# Nanobody designs against a DUF3293 domain-containing protein

The target is a DUF3293 domain-containing protein from Pseudomonadota.

Target sequence: MTLKVGLFSSALANLHKTFHVECSVFTTAFNPFSCVVDDDINIARQALLKQDLLEQGLIFIEGIGRHPSGNWPGEPSLLVLGVPLKAAKNLGTRYEQNAVIWNGLDAVPQLMLLR

Starting nanobody, numbered sequentially rather than by an antibody scheme: DVQLVESGGGLVQAGGSLRLSCAASGFTFSDHIMYWGRQAPGKGREWVSGINLKPGVTAYASSVKGRFTISRDNAKNTLYLQMNNLKPEDTALYYCVKNRVTPDSPPLGGRDAYYWGQGTQVTVSS

Co-folded model of the target and the binder:
């Protein structure tokens, strides 16, 4: 399944239906404020994000965030199910991100700027 | 003027315990994820543990999970690492670590993306 900002995704709509959720957020803890940092620190940050989600009882699916150019391996990322927009923005801010991709009822991914 | 000052290191026999402290100043401590890192002799720096803002969500490197406990006291601007069942391979200089990057900073890479304290030495004898 590939999510593209601004494009309807039938796979995303089906995923939301299957898990009985109306929304989701695609985010990461990698590379705070879009600055490339050491891999060991990015692994630590992602481990913190996963633990945070588990303690909240949230279901997530592992994925890869890529730039539109597609030339490099991308960032390990998480599709977190059932996260309303305000909570999604708070989550992204907590992990020092510039934006998150939030998905509502229409299953059209939206880039939500946090700064 | 971000300052991170570690203390509590020392010489301890294998199986022993130590508690490290990091006094933080120059930023709003409670707003930031904090980490412990370490550097063993002749090796690169590695992360040891991390802790979120609130409610204190934590993560650990596999080599220390179950033996080390990270905690924080936001009222005292202090980060802690309780180290139990210490092993000779835990011998290292231990650092308190904070993200240096801001939305307005120039691109920073690698270790320059973080403030590292001066470190406190932990030596575990067999």
């Amino acid at each position: 399944m590939t999510l593209k900002v601004g494009l309807f995704s039938s796979a995303l709509a089906n995923l939301h239906k299957t898990f009985h959720v109306e929304c989701s957020v695609f985010t990461t803890a990698f590379n705070p404020f879009s600055c490339v940092v050491d891999d060991d620190i990015n692994i630590a940050r992602q481990a913190l994000l996963k633990q945070d989600l588990l303690e909240q009882g949230l279901i997530f699916i592992e994925g890869i965030g890529r730039h539109p150019s597609g030339n490099w391996p991308g960032e390990p990322s998480l599709l977190v199910l059932g996260v309303p927009l305000k909570a999604a923005k708070n989550l992204g801010t907590r992990y020092e991100q510039n934006a998150v991709i939030w998905n509502g009822l229409d299953a059209v991914p939206q880039l939500m700027l946090l700064r | 003027d971000v300052q991170l000052v570690e203390s509590g290191g020392g010489l301890v026999q294998a199986g022993g315990s130590l508690r490290l402290s990091c006094a933080a100043s120059g930023f709003t401590f409670s707003d930031h994820i904090m980490y412990w890192g370490r550097q063993a002799p002749g090796k690169g720096r590695e992360w040891v543990s991390g802790i979120n803002l609130k409610p204190g969500v934590t993560a650990y490197a596999s080599s220390v999970k179950g033996r080390f406990t990270i905690s924080r006291d936001n009222a005292k601007n202090t980060l802690y690492l309780q180290m139990n069942n210490l092993k000779p391979e835990d011998t290292a200089l231990y650092y308190c670590v904070k993200n240096r990057v801001t939305p307005d900073s120039p691109p920073l890479g690698g270790r320059d993306a973080y403030y590292w304290g001066q470190g406190t030495q932990v030596t575990v004898s067999s």

Every structure and binding outcome here comes from a prediction, not a measurement.

## Design 1: P103→L/G110→K

In the binder's CDR3, P103 rests against target F33 and R115, and G110 grazes target V36, V37 and D38. The binder with P103→L/G110→K is a weaker predicted hit than the parent, here the starting nanobody.

It has no reliable placement on the target. Losing proline's rigidity may unsettle the loop, but either edit could be responsible. Both are dropped.

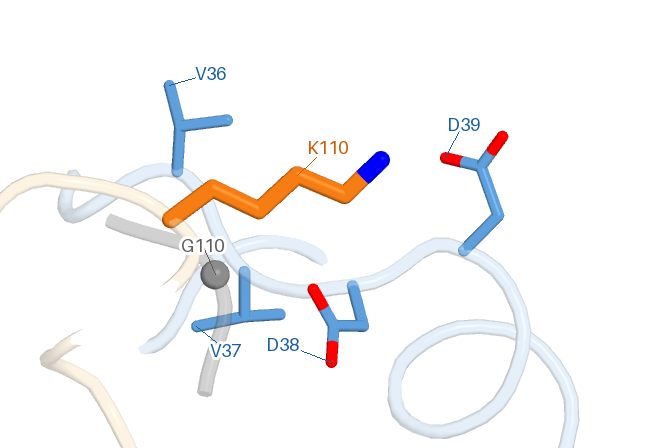
G110→K near target V36, V37, D38 and D39, with the old residue gray, the new one orange and target residues blue. In every panel, a dashed line is a polar contact in that particular model; the text counts only contacts that most of the models share.

## Design 2: N99→K/G110→R

CDR3 residue N99 touches target P32 and hydrogen-bonds to target E96, while G110 skims target V36 to D38. As a variant of the parent, N99→K/G110→R is predicted to bind more weakly.

Its pose is uncertain, so contacts offer no explanation. Both designs with a positive residue at 110 fare worse, suggesting that nearby target D38 is not enough to reward one. The parent stays.

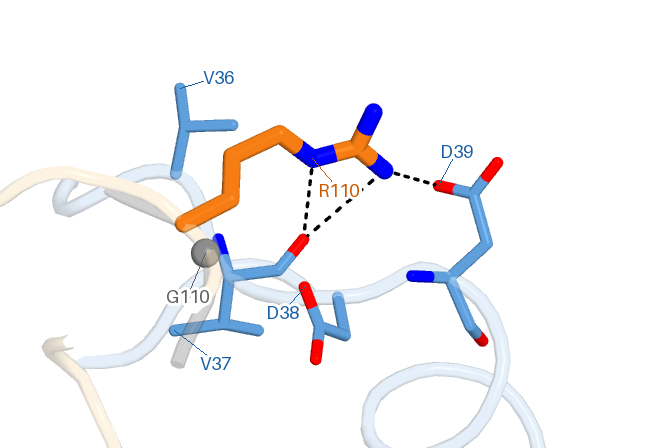
G110→R beside target V36, V37, D38 and D39.

## Design 3: N99→L/P107→Y

Binder N99, the partner of target P32 and E96, becomes leucine, and CDR3 residue P107, which brushes target C35, becomes tyrosine. Predicted affinity is sharply up, and this design becomes the parent.

L99 gives up the hydrogen bond and packs against target P32, I41 and R45, while Y107 makes no consistent contact. Binder Y35 gains target I41, and the binder's own framework R45 forms salt bridges with target D38 and D40, though binder A113 slips off target V37. Leucine plausibly suits the nonpolar surface formed by proline, isoleucine and an arginine stem, but its effect is not isolated from that of Y107.

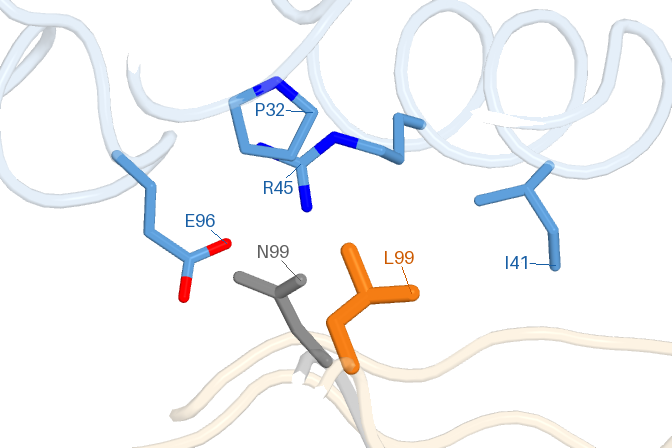
N99→L among target P32, I41, R45 and E96.

## Design 4: N52→L/T102→S

In CDR2, N52 lies against target Y95 and hydrogen-bonds to it. In CDR3, T102 just reaches target F33. The binder with N52→L/T102→S is a stronger predicted hit than the parent and replaces it.

L52 contacts target L48, D52 and Y95, while S102 remains marginal. Binder I33 loses target Y95, binder L99 loses target P32, and binder K54 moves away from the like charge of target R94. Broader packing or reduced repulsion may help, though neither edit is tested alone.

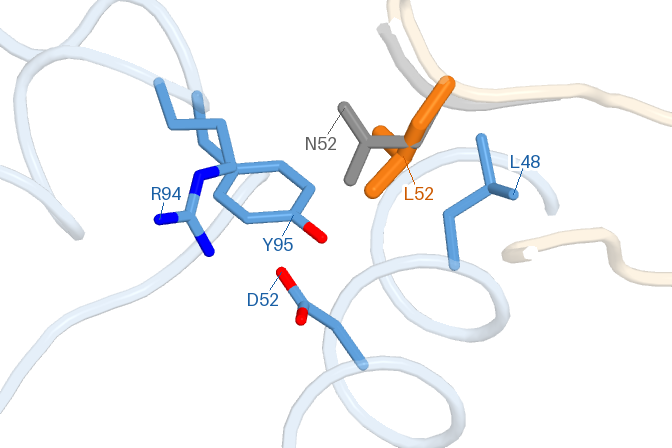
N52→L with target L48, D52, R94 and Y95.

## Design 5: A59→W/P103→M

CDR2 residue A59 sits against A47 and L48 on a target helix, and binder P103 meets target F33 and R115. As a variant of the parent, A59→W/P103→M is expected to be a far weaker binder.

No dependable complex emerges. Tryptophan may be too large for alanine's place against the helix, and methionine lacks proline's hold on the backbone. Neither edit is kept.

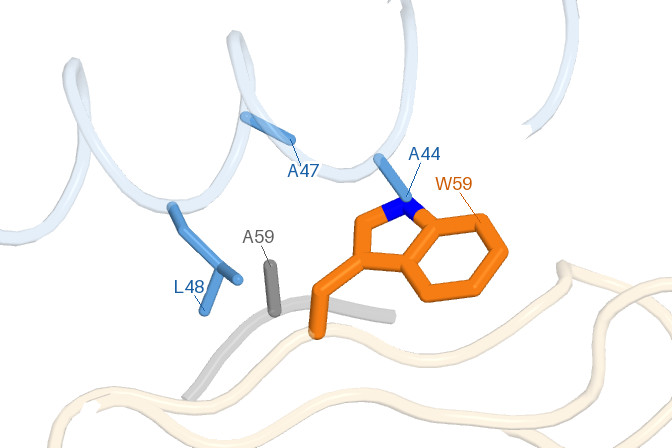
A59→W beside target A44, A47 and L48.

## Design 6: G50→L/Y107→L

G50 in CDR2 lightly touches target L48, and in the current parent Y107 leans on target C35. With both changed to leucine, computed affinity falls steeply, so the parent stays.

The model cannot place this variant with confidence. Glycine has no side chain and may let the target helix approach more closely than leucine allows, although losing the aromatic ring at 107 could also matter.

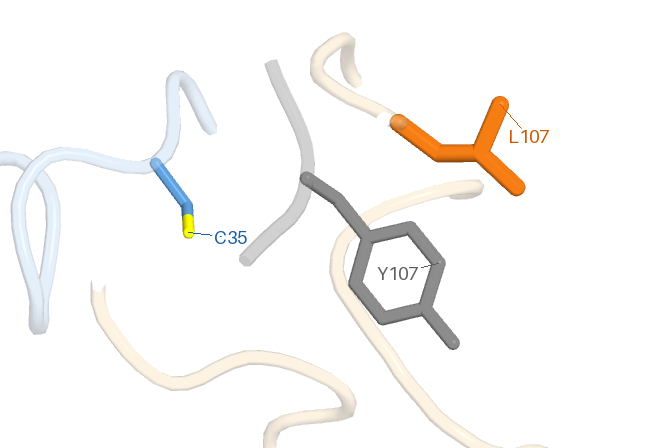
Y107→L next to target C35.

## Design 7: A59→V/S102→F

Binder A59 packs against target A47 and L48, while binder S102 grazes target F33. The binder with A59→V/S102→F is a much weaker predicted hit than the parent and is set aside.

Both new residues keep their predecessors' contacts. Binder I33 and V101 gain packing against target Y95 and F33 respectively, and binder D104 forms a salt bridge with target R115. However, binder Y35 loses target A44, and binder W47 loses target I43 and A47. The branched valine may push the helix away from these aromatics, but F102 cannot be ruled out.

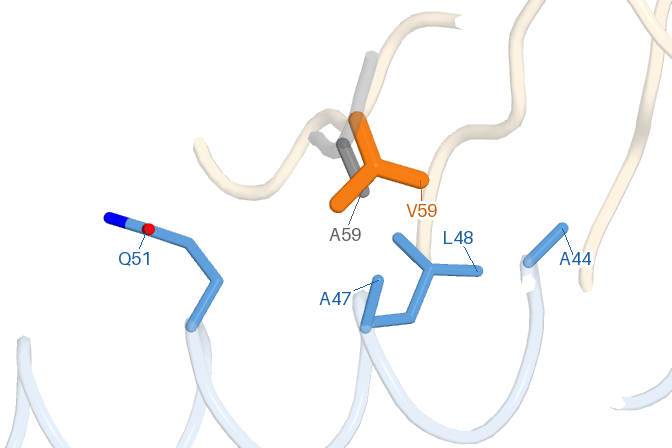
A59→V with target A44, A47, L48 and Q51.

## Design 8: I51→M/S102→K

I51 in CDR2 and S102 in CDR3 make only glancing contact with target L48 and F33 respectively. As a variant of the parent, I51→M/S102→K is predicted to bind about equally well.

M51 and K102 are just as peripheral. Binder I33 and L99 regain target Y95 and P32, while binder L52 loses target Y95. The edited side chains probably contribute little to the interface, and the parent is retained.

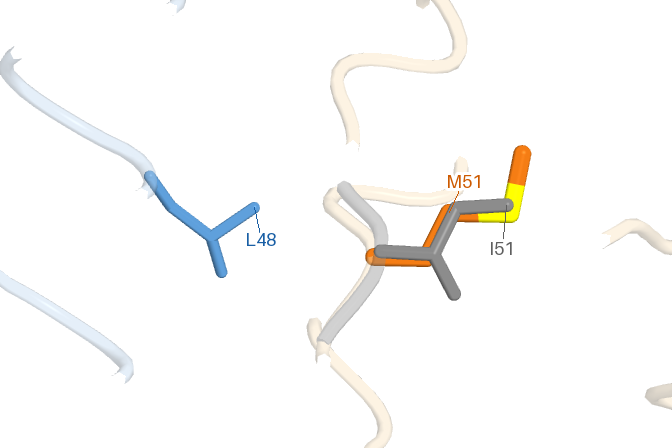
I51→M near target L48.

## Design 9: I33→Y/G50→R/G56→D

CDR1 residue I33 lies loosely among target R45, L48, R94, Y95 and E96. In CDR2, G50 brushes target L48 and G56 brushes target E55. Modelled affinity is far below the parent's, and the edits are discarded.

Without a trustworthy pose, the cause is conjecture. Arginine at 50 may crowd the helix, as proposed for leucine, and aspartate at 56 could repel target E55.

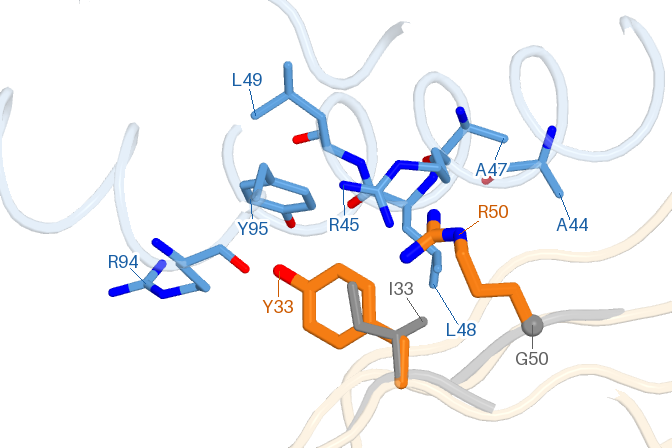
I33→Y/G50→R laid onto the parent's pose, with target residues including R45, L48, R94 and Y95.

## Design 10: L52→G/G109→S/A113→L

Binder L52 packs against target L48, D52 and Y95. In CDR3, G109 and A113 only skim target V36 and V37 respectively. The binder with L52→G/G109→S/A113→L is a stronger predicted hit and becomes the parent.

L113 now packs against target V37, G52 scarcely reaches target L48, and S109 has no stable contact. Binder I33 regains target Y95, and binder K54 forms a salt bridge with target D52 despite nearing target R94 again. Binder W47 and V57 lose target A47 and Q51 respectively. The new hydrophobic contact and salt bridge may outweigh these losses, and a large side chain at binder position 52 appears dispensable in this combination.

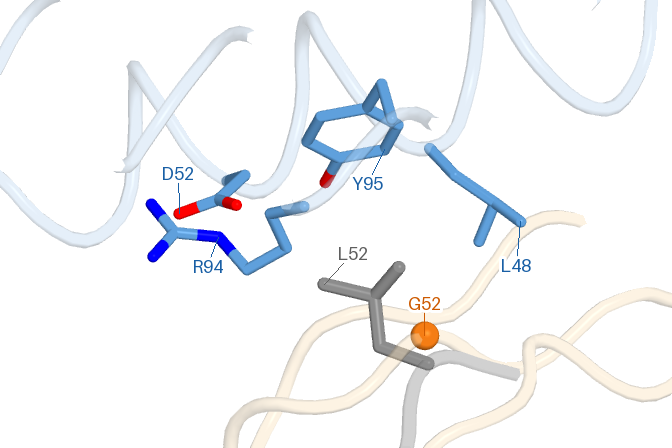
L52→G with target L48, D52, R94 and Y95.

## Design 11: Y35→W/G56→V/S102→M

Y35 in CDR1 packs against target I41, A44 and R45 and hydrogen-bonds to that arginine. Binder G56 grazes target Q51 and E55, and binder S102 grazes target F33. As a variant of the parent, this design is predicted to bind far more weakly and is dropped.

W35 contacts target A44, R45 and L48, without I41 or the hydrogen bond. V56 and M102 make no lasting contact. Binder L99 loses target I41 and R45, and binder K54 comes off target R94. The larger ring probably disrupts the packing shared by positions 35 and 99, though the other edits may contribute.

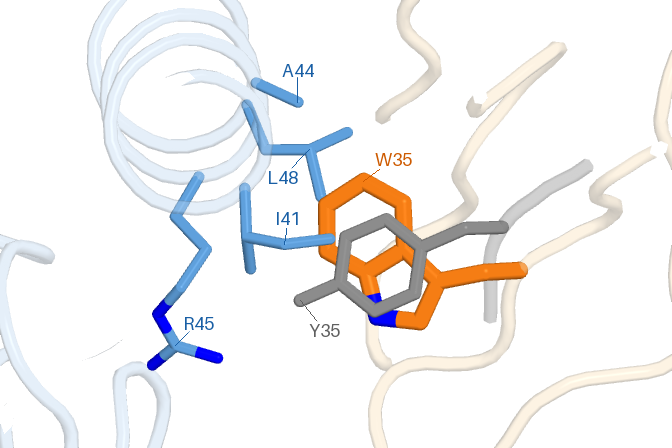
Y35→W against target I41, A44, R45 and L48.

## Design 12: L99→I/P106→A/Y114→A

Within CDR3, L99 rests on target I41 and R45, and P106 skims target F33 to C35. Binder Y114 packs against target D38 and I41 and hydrogen-bonds to both the side chain and backbone of D38. Predicted affinity drops sharply, leaving the parent in place.

No convincing pose is found. Alanine cannot reproduce tyrosine's hydrogen bonds or packing, a likely cost, and isoleucine's earlier branch may fit poorly at 99.

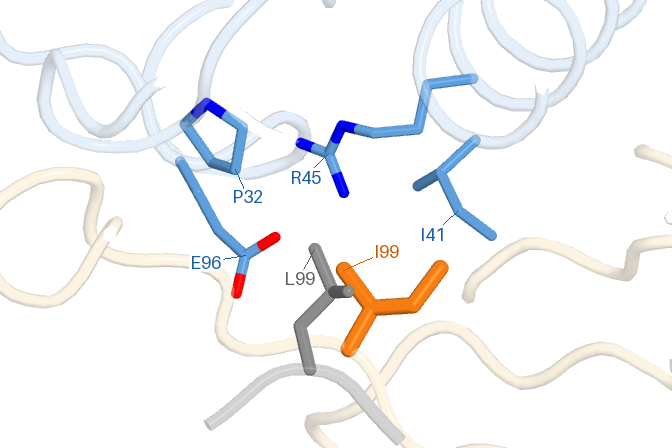
L99→I laid onto the parent's pose, with target P32, I41, R45 and E96.

## Design 13: I33→S/L53→F

Binder I33 lies against target Y95, and CDR2 residue L53 against target R94. The binder with I33→S/L53→F is a far weaker predicted hit than the parent, which stays.

S33 only brushes target L48, and F53 hardly meets target R94. Binder Y35 also loses target I41, and binder K54 loses its packing with target R94. Serine seems too small and phenylalanine poorly shaped for this patch, though their shares of the loss are unknown.

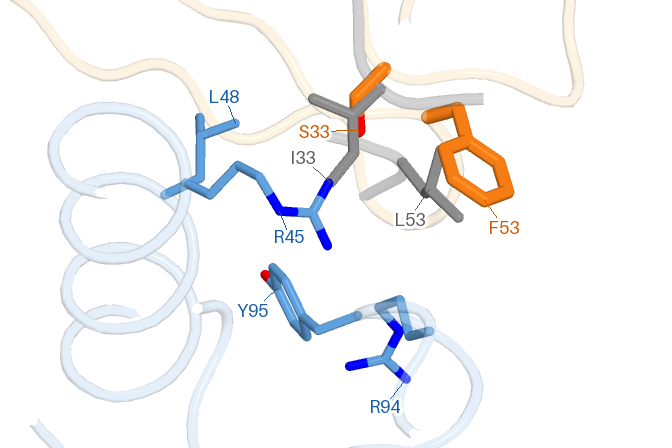
I33→S/L53→F with target R45, L48, R94 and Y95.

## Design 14: G50→E/S105→N

Binder G50 makes slight contact with target L48, as CDR3 residue S105 does with target C35. As a variant of the parent, G50→E/S105→N is expected to bind much more weakly and is not kept.

Its placement is unresolved. Hydrophobic, positive and negative replacements at 50 all accompany large losses, which points to lack of room, although each comes with other edits.

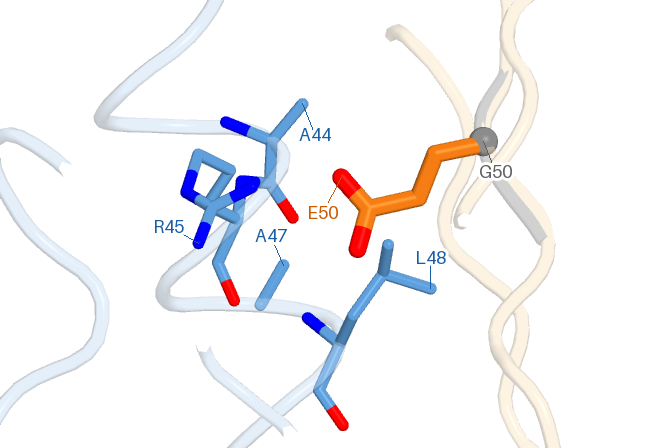
G50→E laid onto the parent's pose, with target A44, R45, A47 and L48.

## Design 15: S105→L/Y114→W

Binder S105 grazes target C35, while binder Y114 hydrogen-bonds to target D38 and packs against it and I41. Computed affinity is far down, and the parent is unchanged.

The complex is too uncertain to assign contacts. Tryptophan is aromatic but bulkier and lacks the hydroxyl, so tyrosine's particular fit may matter. An effect of L105 is also possible.

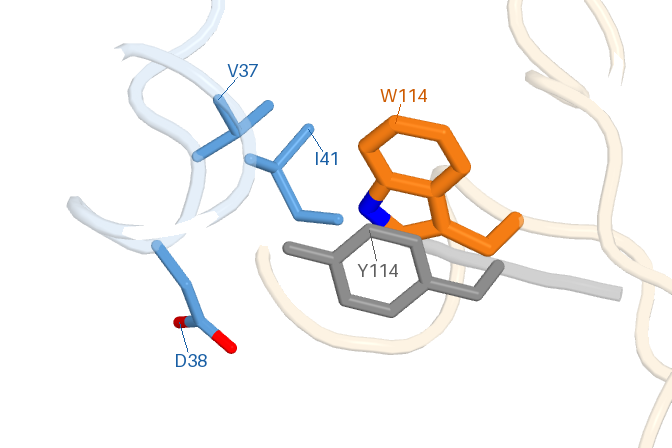
Y114→W beside target V37, D38 and I41.

## Design 16: Y35→D/L99→I

Binder Y35 and L99 both pack against target I41 and R45, with Y35 also touching target A44 and hydrogen-bonding to the arginine. The binder with Y35→D/L99→I is a much weaker predicted hit than the parent and is discarded.

No reliable pose results. Aspartate could in principle pair with target R45, but it probably cannot replace the ring's packing. I99 again appears in a large loss without being isolated.

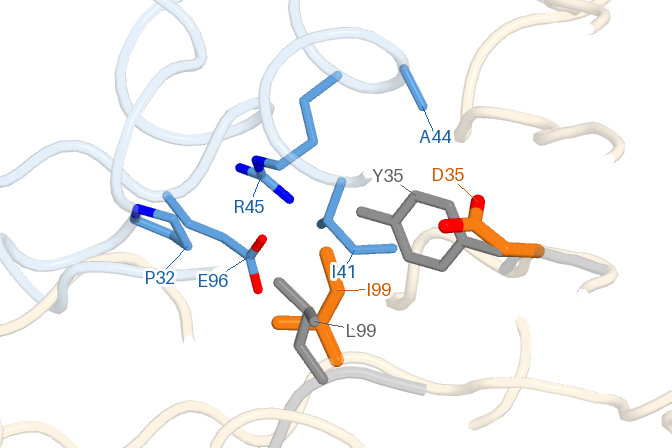
Y35→D/L99→I laid onto the parent's pose, with target P32, I41, A44, R45 and E96.

## Final design: N52→G/N99→L/T102→S/P107→Y/G109→S/A113→L

Design 10 is the best overall, building on designs 3 and 4. Its interface is confidently modelled, and it is predicted to bind far better than the starting nanobody.

Final sequence: DVQLVESGGGLVQAGGSLRLSCAASGFTFSDHIMYWGRQAPGKGREWVSGIGLKPGVTAYASSVKGRFTISRDNAKNTLYLQMNNLKPEDTALYYCVKLRVSPDSPYLSGRDLYYWGQGTQVTVSS

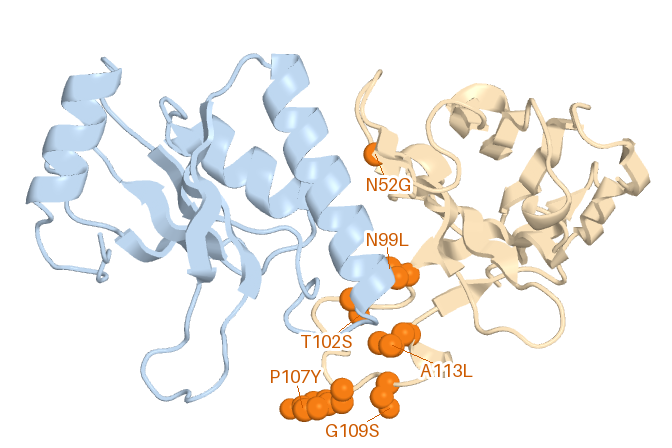
The final complex, with the target pale blue, the binder pale orange and side chains that differ from the start as orange spheres.

The predictions favor close packing along the target helix from D40 to D52. Binder Y35 supplies a ring and a hydrogen bond, and L99 an aliphatic partner for target I41 and R45, with binder W47, V57 and A59 covering more of the helix. On one flank, they favor tyrosine at 114 to hydrogen-bond with target D38 and leucine at 113 against target V37, while binder V101 and P103 cover target P32, F33, C35 and R115. On the other, aliphatic binder I33 and L53 meet target Y95 and R94, and binder K54 pairs with target D52.

Because edits always come in groups, preferences at single positions are inferences. The predictions favor keeping binder G50 and A59 small, and they tolerate several side chains at binder positions 52 and 102. They disfavor designs that replace binder I33, Y35, P103 or Y114, put lysine or isoleucine at 99, or add positive charge at 110.